Shaping a nanobody against a Streptomyces anti-sigma-factor antagonist

The surface this nanobody covers on its target, an anti-sigma-factor antagonist from Streptomyces, comprises the N-terminal tail, the strand that follows it, and a neighbouring helix. The strand offers backbone hydrogen bonds, hydrophobic side chains lie between strand and helix, and the helix runs from acidic residues to arginines at its end.

Target sequence: MLTESGGSIEIVAHEHALVIVLSGSFDFSDRNDLDPVWEEAARRQTRAVVVDLAAVDFGDSTLLNWLIAGLRLQQRLERVFVLAGPFHEAVDRLFTVTGLDRAITRTPTRQDALDLSKPTP

Starting nanobody: EVQLVESGGGLVQPGGSLTLSCAASGSISGFIGMAWYRQAPGKKRELVAEIILKVILIYMDSVKGRFTISRDNAKNSVYLQMNSLRAEDTAVYYCAARSARGAPGEEEHWGQGTLVTVSS

Modelled complex:
């Protein structure tokens, strides 16, 4: 189950979060594989959406635009939206140069993101 | 009208493996999603795994890494490979299909189910 660039897209459904796990590299050729992810996430009940980028070793403006679209959608749906690392240096630099690192909450690990997604007592 | 028939259920020991098959009476290429659900006695039916289009795989957390969904449009079939089975995987497993209009849990086509029992 590979994208055009040979990466993968998996969703792990937790009680309070959907974790979207991307692996490999993502560029313009992958847009048709990425676009349906937000539609599927929107159709499911959850408190939070986590994008796990730990296995992503390359991304360009396609990945950035996809993440921004996700942020806007989850904000509209009033859901927590978090990026989970660790982040490959190429991906981290992309976020820093564009300012995305200040726009979307990031955590060092998937577990840290899941902890943020839990209901507050 | 498409009919879905599950097979491959049975009794297996913890740590064992099973492959479930879902055969469709017609083409499945027009469905956006094919899914496996399960229902244990006294519990709500829950999504186990789903394949959306060709590339998006969805798994519930408790089965990720142990179960693999796959789809063969040429055979009009969907499979669930289940490894490292645990007692809590015991349930009736259902194959389901949905169109682009459907939502998860609102699939238009459902099989009758196949029982998986994981016991010593």
């Amino acid at each position: 189950m590979l994208t055009e660039s040979g990466g993968s897209i998996e969703i792990v459904a937790h009680e309070h979060a959907l974790v979207i796990v991307l692996s490999g590299s993502f560029d313009f050729s992958d847009r048709n594989d990425l676009d349906p992810v937000w539609e599927e996430a929107a159709r499911r009940q959850t408190r939070a959406v986590v994008v796990d980028l730990a296995a992503v070793d390359f991304g360009d403006s396609t990945l950035l635009n996809w993440l921004i679209a996700g942020l806007r959608l989850q904000q509209r749906l009033e859901r927590v939206f978090v990026l989970a690392g660790p982040f490959h240096e190429a991906v981290d630099r992309l976020f820093t140069v564009t300012g995305l690192d200040r726009a979307i909450t990031r955590t060092p690990t998937r577990q840290d993101a899941l902890d943020l997604s839990k209901p507050t007592p | 009208e498409v009919q879905l028939v599950e097979s491959g259920g049975g009794l297996v020991q913890p740590g064992g493996s099973l492959t479930l098959s879902c055969a469709a009476s017609g083409s499945i290429s027009g469905f956006i999603g094919m899914a496996w659900y399960r229902q244990a006695p006294g519990k709500k039916r829950e999504l186990v795994a789903e394949i959306i289009l060709k590339v998006i795989l969805i798994y519930m957390d408790s089965v990720k890494g142990r179960f693999t969904i796959s789809r063969d449009n040429a055979k009009n079939s969907v499979y669930l490979q289940m490894n490292s089975l645990r007692a809590e995987d015991t349930a009736v497993y259902y194959c389901a299909a949905r169109s682009a209009r459907g939502a998860p849990g609102e699939e238009e086509h459902w099989g009758q189910g196949t029982l998986v029992t994981v016991s010593s």

Residues are numbered sequentially along each chain, not by an antibody convention. At the start, the binder's CDR2 pairs with the backbone of target Ile11 and Ala13, while its CDR3 meets target Glu40, Arg43 and Arg44. All structures and outcomes here are a model's predictions, plausible but unverified by measurement. Each variant is made from, and compared with, the best design so far, called the parent sequence.

1. Changing binder Ile51 to Trp gives a predicted improvement on the parent sequence. Both side chains at this CDR2 position rest against target Met1, and binder Val55 now also reaches target Leu2 and Thr3. The larger ring may help settle the target's tail against the loop. Trp51 is carried forward.

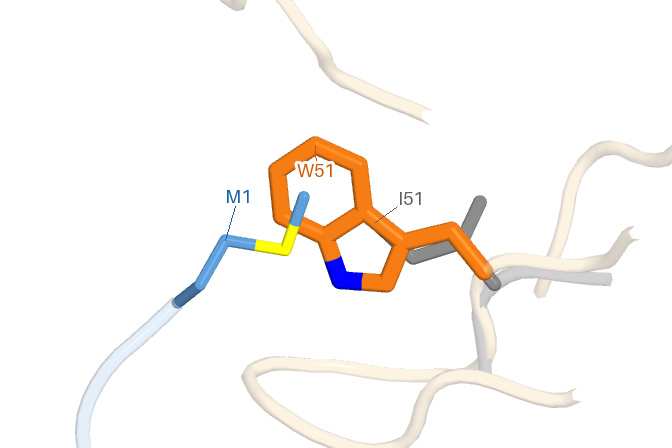
Binder Ile51 to Trp, with the old side chain in gray, the new one in orange and target Met1 in blue. Throughout, dashed lines are the polar contacts of just the one model drawn; the text counts only contacts that most of the models share.

2. Binder Pro104 to Tyr, in CDR3, is expected to leave the complex about as stable as before. Proline leans on target Arg44, whereas tyrosine finds no lasting partner, and binder Ala100 and Gly102 lose their hydrogen bonds to target Arg43. New contacts, binder Ile56 with target Ile11 and binder Arg98 with target Arg43, may compensate. The parent sequence stays.

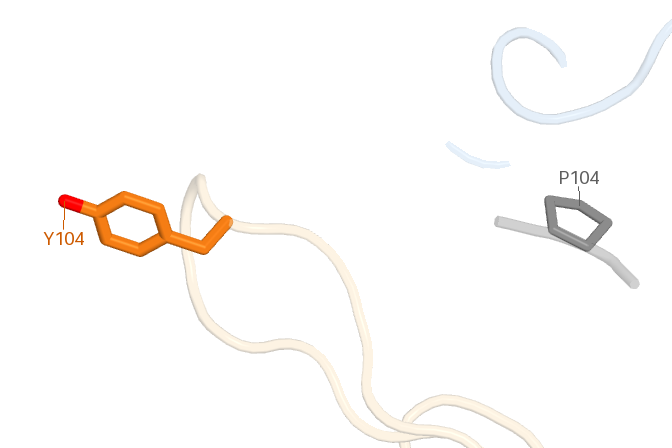
Binder Pro104 to Tyr, with the old binder laid onto the new pose.

3. For the variant with binder Ile56 to Arg and Pro104 to Glu, predicted binding is far weaker than that of the parent sequence. Ile56, in CDR2, had covered target Pro36 and Val37, and Pro104 had met target Arg44, but the variant cannot be placed reliably on the target. Forcing a charge into a hydrophobic patch is a plausible cause, though the changes are not separated. Neither is kept.

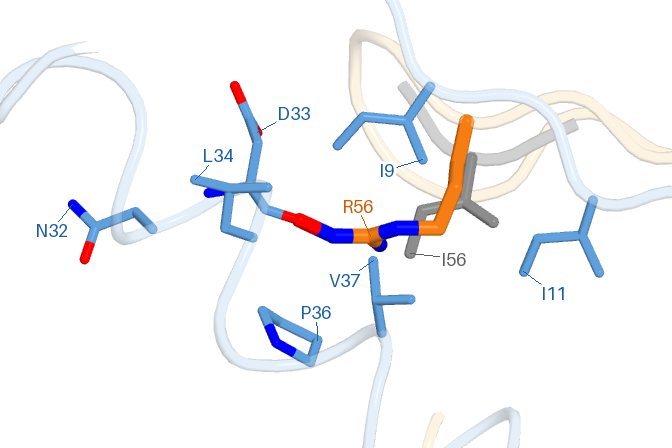
Binder Ile56 to Arg among target residues including Ile9, Ile11, Pro36 and Val37.

4. With Pro104 to Leu, the binder is predicted to grip the target about the same. Leucine lies against target Arg44 as proline does, which suggests that this contact has no particular need for the proline ring. The parent sequence keeps Pro104.

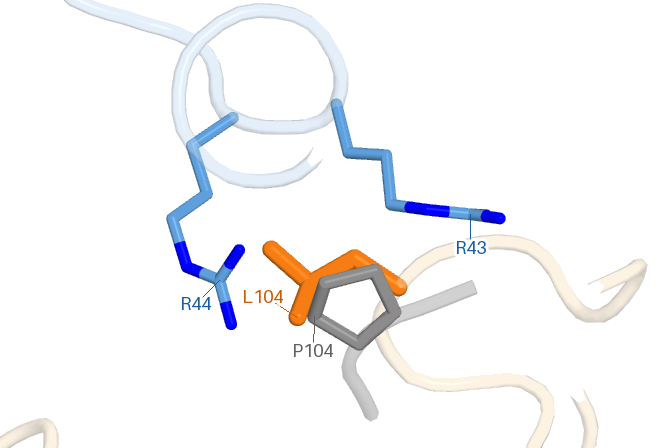
Binder Pro104 to Leu beside target Arg43 and Arg44.

5. Binder Leu53 to Gly and Leu57 to Thr, both in CDR2, together give a computed improvement. Position 53 gives up its contact with target Pro36. Position 57 keeps its backbone pairing with target Ile11, but here loses its pairing with target Ile9 and its contact with Glu10, while binder Ile56 gains target Ile11. These contacts do not readily explain the gain. Glycine may ease the turn and threonine may favor a strand, but neither can be credited alone. Both are carried forward.

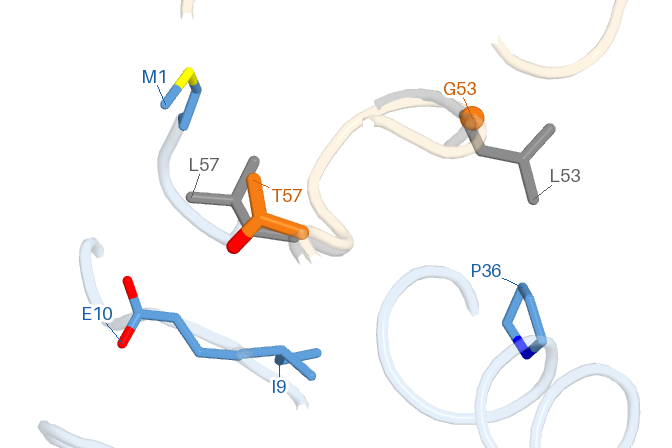
Binder Leu53 to Gly and Leu57 to Thr with target Met1, Ile9, Glu10 and Pro36.

6. Binder Thr57 to Phe is expected to weaken the complex. Backbone pairing with target Ile11 survives and the ring reaches target Met1, but binder Ile56 loses touch with target Ile11. A small, beta-branched residue may hold this stretch in a better shape, which could matter more than an added contact. Thr57 stays.

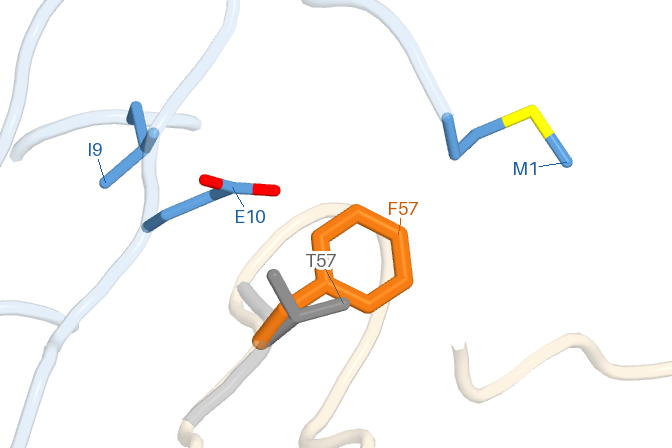
Binder Thr57 to Phe near target Met1, Ile9 and Glu10.

7. For the binder Ile56 to Tyr variant, modelled binding is far weaker than that of the parent sequence. Tyrosine still meets target Pro36 and Val37, trades target Ile11 for Ile9, and hydrogen bonds to the backbone of target Asp33 and Val37. Binder Thr57 gains target Met1, but binder Lys54 loses its salt bridge to target Asp33. The space between strand and helix probably suits a compact aliphatic group better than a long, polar-tipped ring. Ile56 stays.

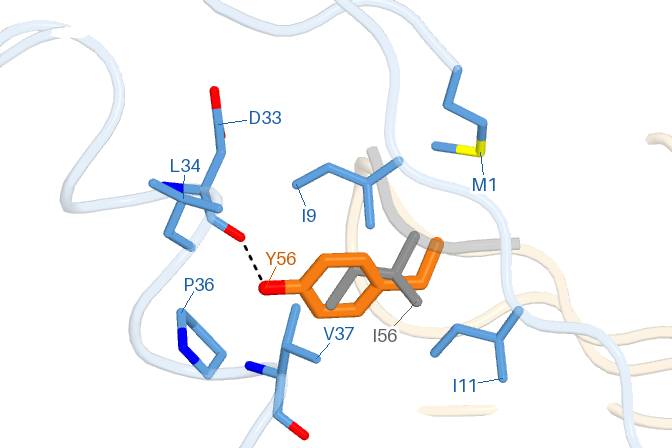
Binder Ile56 to Tyr among target residues including Ile9, Ile11, Asp33, Pro36 and Val37.

8. With Ile52 to Val, in CDR2, the binder is predicted to grip the target better. Either residue sits against target Glu40, so the contacts leave the gain unexplained. Removing a carbon may simply let the loop fit more comfortably beside the helix. Val52 is carried forward.

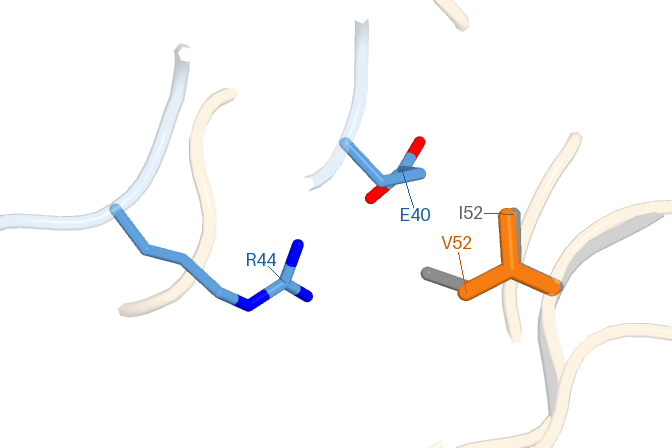
Binder Ile52 to Val beside target Glu40 and Arg44.

9. Binder Val55 to Ser gives a large predicted regression from the parent sequence. Valine nestles among target Met1, Leu2, Thr3 and Asp33, of which serine retains only Met1. Although binder Ile58 gains target Arg44, binder Ile56 loses target Ile11, and hydrogen bonds from binder Thr57 to target Ile9 and binder Asp61 to target His14 disappear. Serine seems too small and polar to fill the gap between tail and helix. Val55 stays.

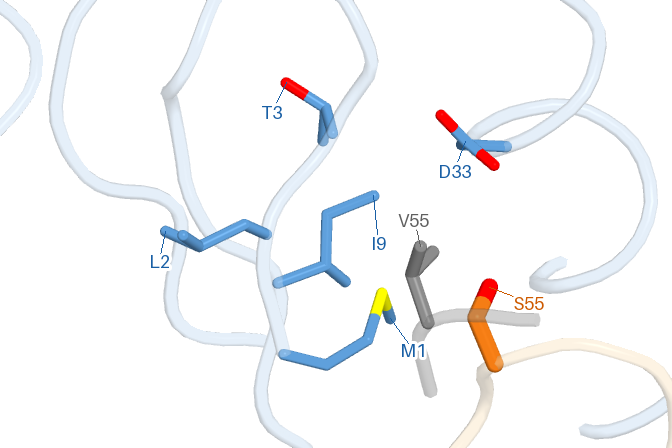
Binder Val55 to Ser with target Met1, Leu2, Thr3, Ile9 and Asp33.

10. Binder Val55 to Tyr with Pro104 to Leu is expected to weaken the complex greatly. Tyrosine keeps target Met1 and Asp33 but loses Leu2 and Thr3, and leucine lacks proline's contacts with target Arg43 and Arg44. Binder Lys54 loses its salt bridges to target Glu4 and Asp33, and binder Thr57 its pairing with target Ile9. Since Leu104 alone is neutral in an earlier parent sequence, crowding by Tyr55 is the likelier cause. Neither change is kept.

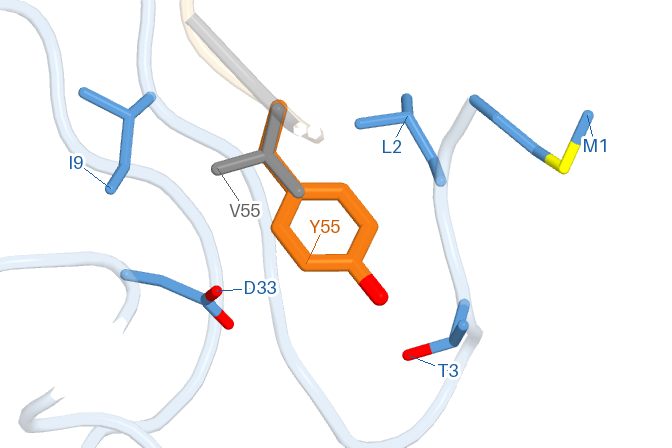
Binder Val55 to Tyr with target Met1, Leu2, Thr3, Ile9 and Asp33.

11. For the binder Ser99 to Asn variant, computed binding is on par with that of the parent sequence. This CDR3 serine only grazes target Arg43, and asparagine makes no persistent contact, so the position appears peripheral. Ser99 stays.

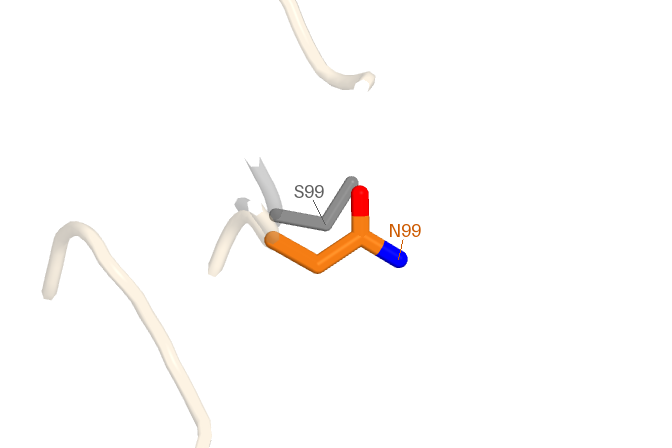
Binder Ser99 to Asn, with no target residue near enough to draw.

12. With Ile32 to Arg in CDR1 and Lys54 to Arg in CDR2, the binder is predicted to grip the target better. Ile32 only brushes target Glu40 and Arg43, whereas Arg32 forms salt bridges with target Glu39 and Glu40. Arg54 keeps lysine's bridges to target Glu4 and Asp33 and adds a hydrogen bond to the backbone of target Leu2. Binder Ile56 also gains target Ile9. Arginine's reach and broad charged head plausibly suit both acidic patches, though each change's share is unknown. Both are carried forward.

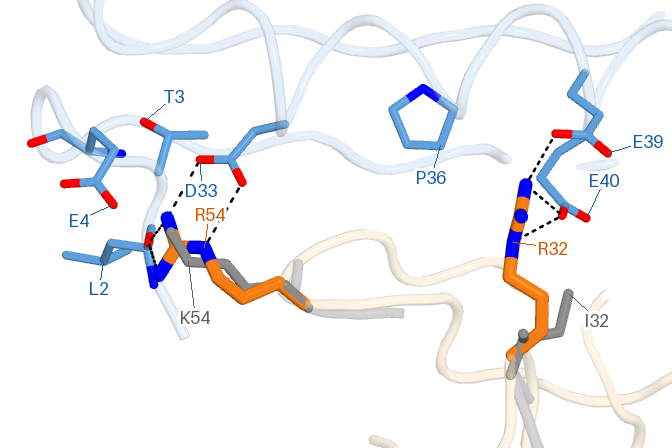
Binder Ile32 to Arg and Lys54 to Arg with target residues including Leu2, Glu4, Asp33, Glu39 and Glu40.

13. Binder Thr57 to Tyr and Tyr59 to His together give a large computed regression. Tyr57 touches target Met1 and Glu10 and still pairs with Ile11, but no longer with Ile9. His59 keeps its backbone bonds to target Ile11 and Ala13 while its contact shifts from Glu10 to Val12. Binder Lys64 loses its salt bridge to target Glu10 and approaches the like-charged target Arg110. The pair appears to disturb both strand pairing and nearby charges. Neither is kept.

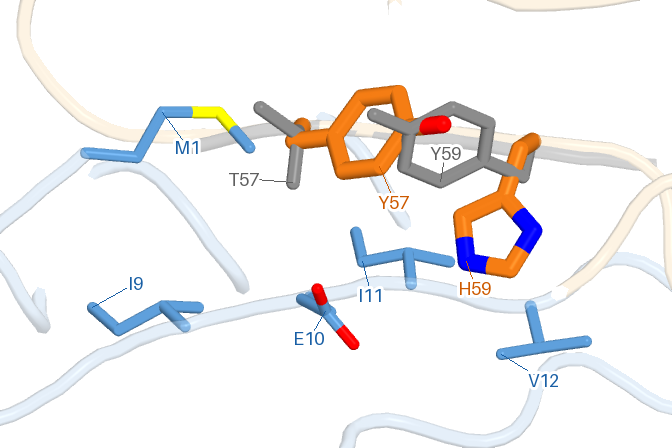
Binder Thr57 to Tyr and Tyr59 to His with target Met1, Ile9, Glu10, Ile11 and Val12.

14. Binder Glu50 to Lys in CDR2 with Gly102 to Asp in CDR3 is expected to weaken the complex greatly. Glu50 bridges to target Arg44 while lying near target Glu40. Lysine bridges to Glu40 instead and faces a like charge in Arg44. Binder Arg32 and Arg98 lose their own bridges to target Glu40, and Asp102 lacks glycine's backbone bond to target Arg43. Lysine may compete for an acid that already has partners, but either change could be responsible. Neither is kept.

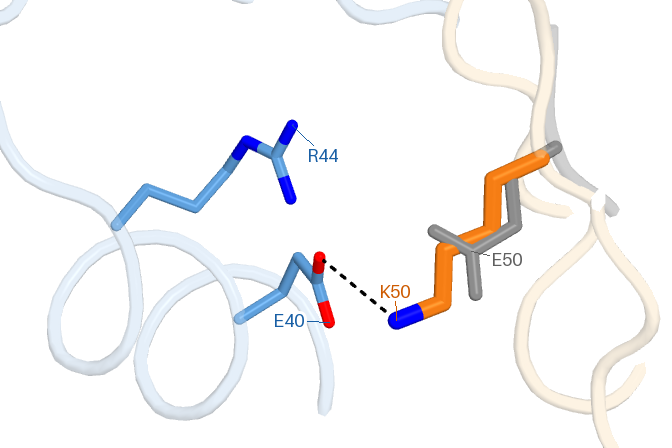
Binder Glu50 to Lys beside target Glu40 and Arg44.

15. For the variant with binder Ile58 to Asp and Ala100 to Gln, predicted binding is far weaker than that of the parent sequence. Asp58 still touches target Ile11 and adds a salt bridge to target Arg44, while Gln100 retains the backbone bond to target Arg43. However, binder Tyr59 and Asp61 lose their pairing with target Ala13, and binder Ile56 loses target Pro36. A charge beside the hydrophobic strand may cost more than its bridge returns, though Gln100 could contribute. Neither is kept.

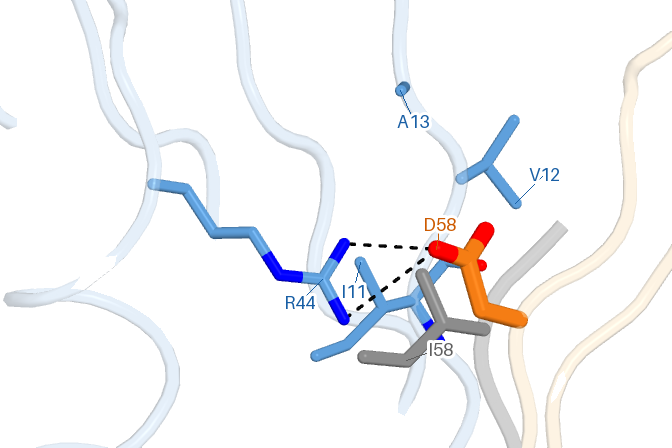
Binder Ile58 to Asp with target Ile11, Val12, Ala13 and Arg44.

16. With Val55 to His, the binder is predicted to grip the target worse. Histidine keeps target Leu2, Thr3 and Asp33 and bonds to the Leu2 backbone, but loses Met1. Binder Arg54 loses its own bond to that backbone, and binder Ile56 and Thr57 let go of target Ile9. The ring probably fits this niche less snugly than valine. Val55 stays.

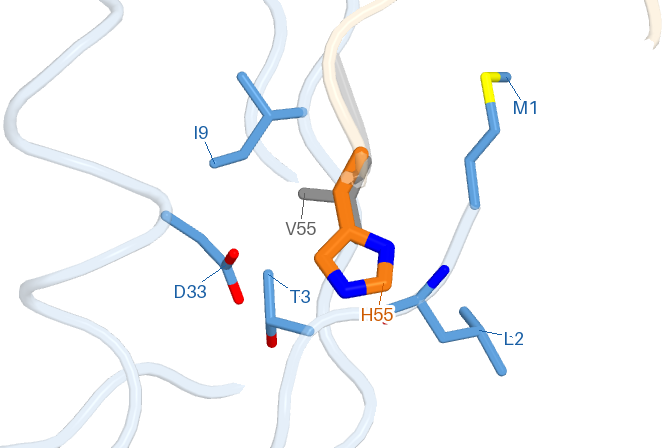
Binder Val55 to His with target Met1, Leu2, Thr3, Ile9 and Asp33.

17. Binder Glu50 to Tyr gives a predicted regression from the parent sequence. The salt bridge to target Arg44 dwindles to a glancing contact. Binder Ile58 gains target Arg44, while binder Ile56 loses target Ile9. The bridge seems worth more than relief from the repulsion of target Glu40. Glu50 stays.

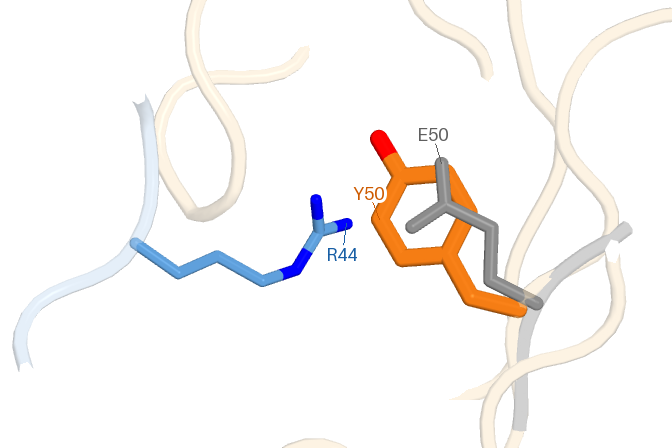
Binder Glu50 to Tyr beside target Arg44.

The best design overall is variant 12, which carries Arg32, Trp51, Val52, Gly53, Arg54 and Thr57. It is predicted to bind far better than the starting nanobody, with a confidently modelled interface.

Final sequence: EVQLVESGGGLVQPGGSLTLSCAASGSISGFRGMAWYRQAPGKKRELVAEWVGRVITIYMDSVKGRFTISRDNAKNSVYLQMNSLRAEDTAVYYCAARSARGAPGEEEHWGQGTLVTVSS

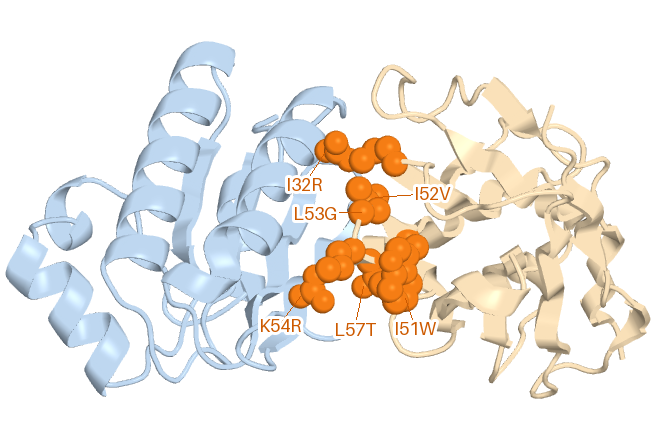
The whole final complex, with the target in pale blue, the binder in pale orange and the side chains that differ from the start as orange spheres.

Against this target, the predictions favor a binder whose positions 57, 59 and 61 pair by backbone with target Ile9, Ile11 and Ala13. Beside that pairing they favor compact hydrophobic side chains: binder Val55 against the tail, Ile56 between strand and helix, Ile58 on target Ile11, and Val52 by the helix. Threonine is preferred to an aromatic ring at binder position 57, whereas a large ring is welcome at 51, next to target Met1.

Around this core they favor matched charges: binder Arg54 with target Glu4 and Asp33, binder Arg32 with target Glu39 and Glu40, binder Glu50 with target Arg44, and binder Lys64 with target Glu10. Support for binder Arg32, Gly53, Arg54 and Ile58 comes only from paired changes, and the single changes at binder positions 99 and 104 make little difference. The predictions disfavor polar or bulky residues at binder positions 55 and 56, removal of the acid at 50 and, less certainly, charges at 56 or 58. They also warn against gaining a new contact at the expense of the established ones around it.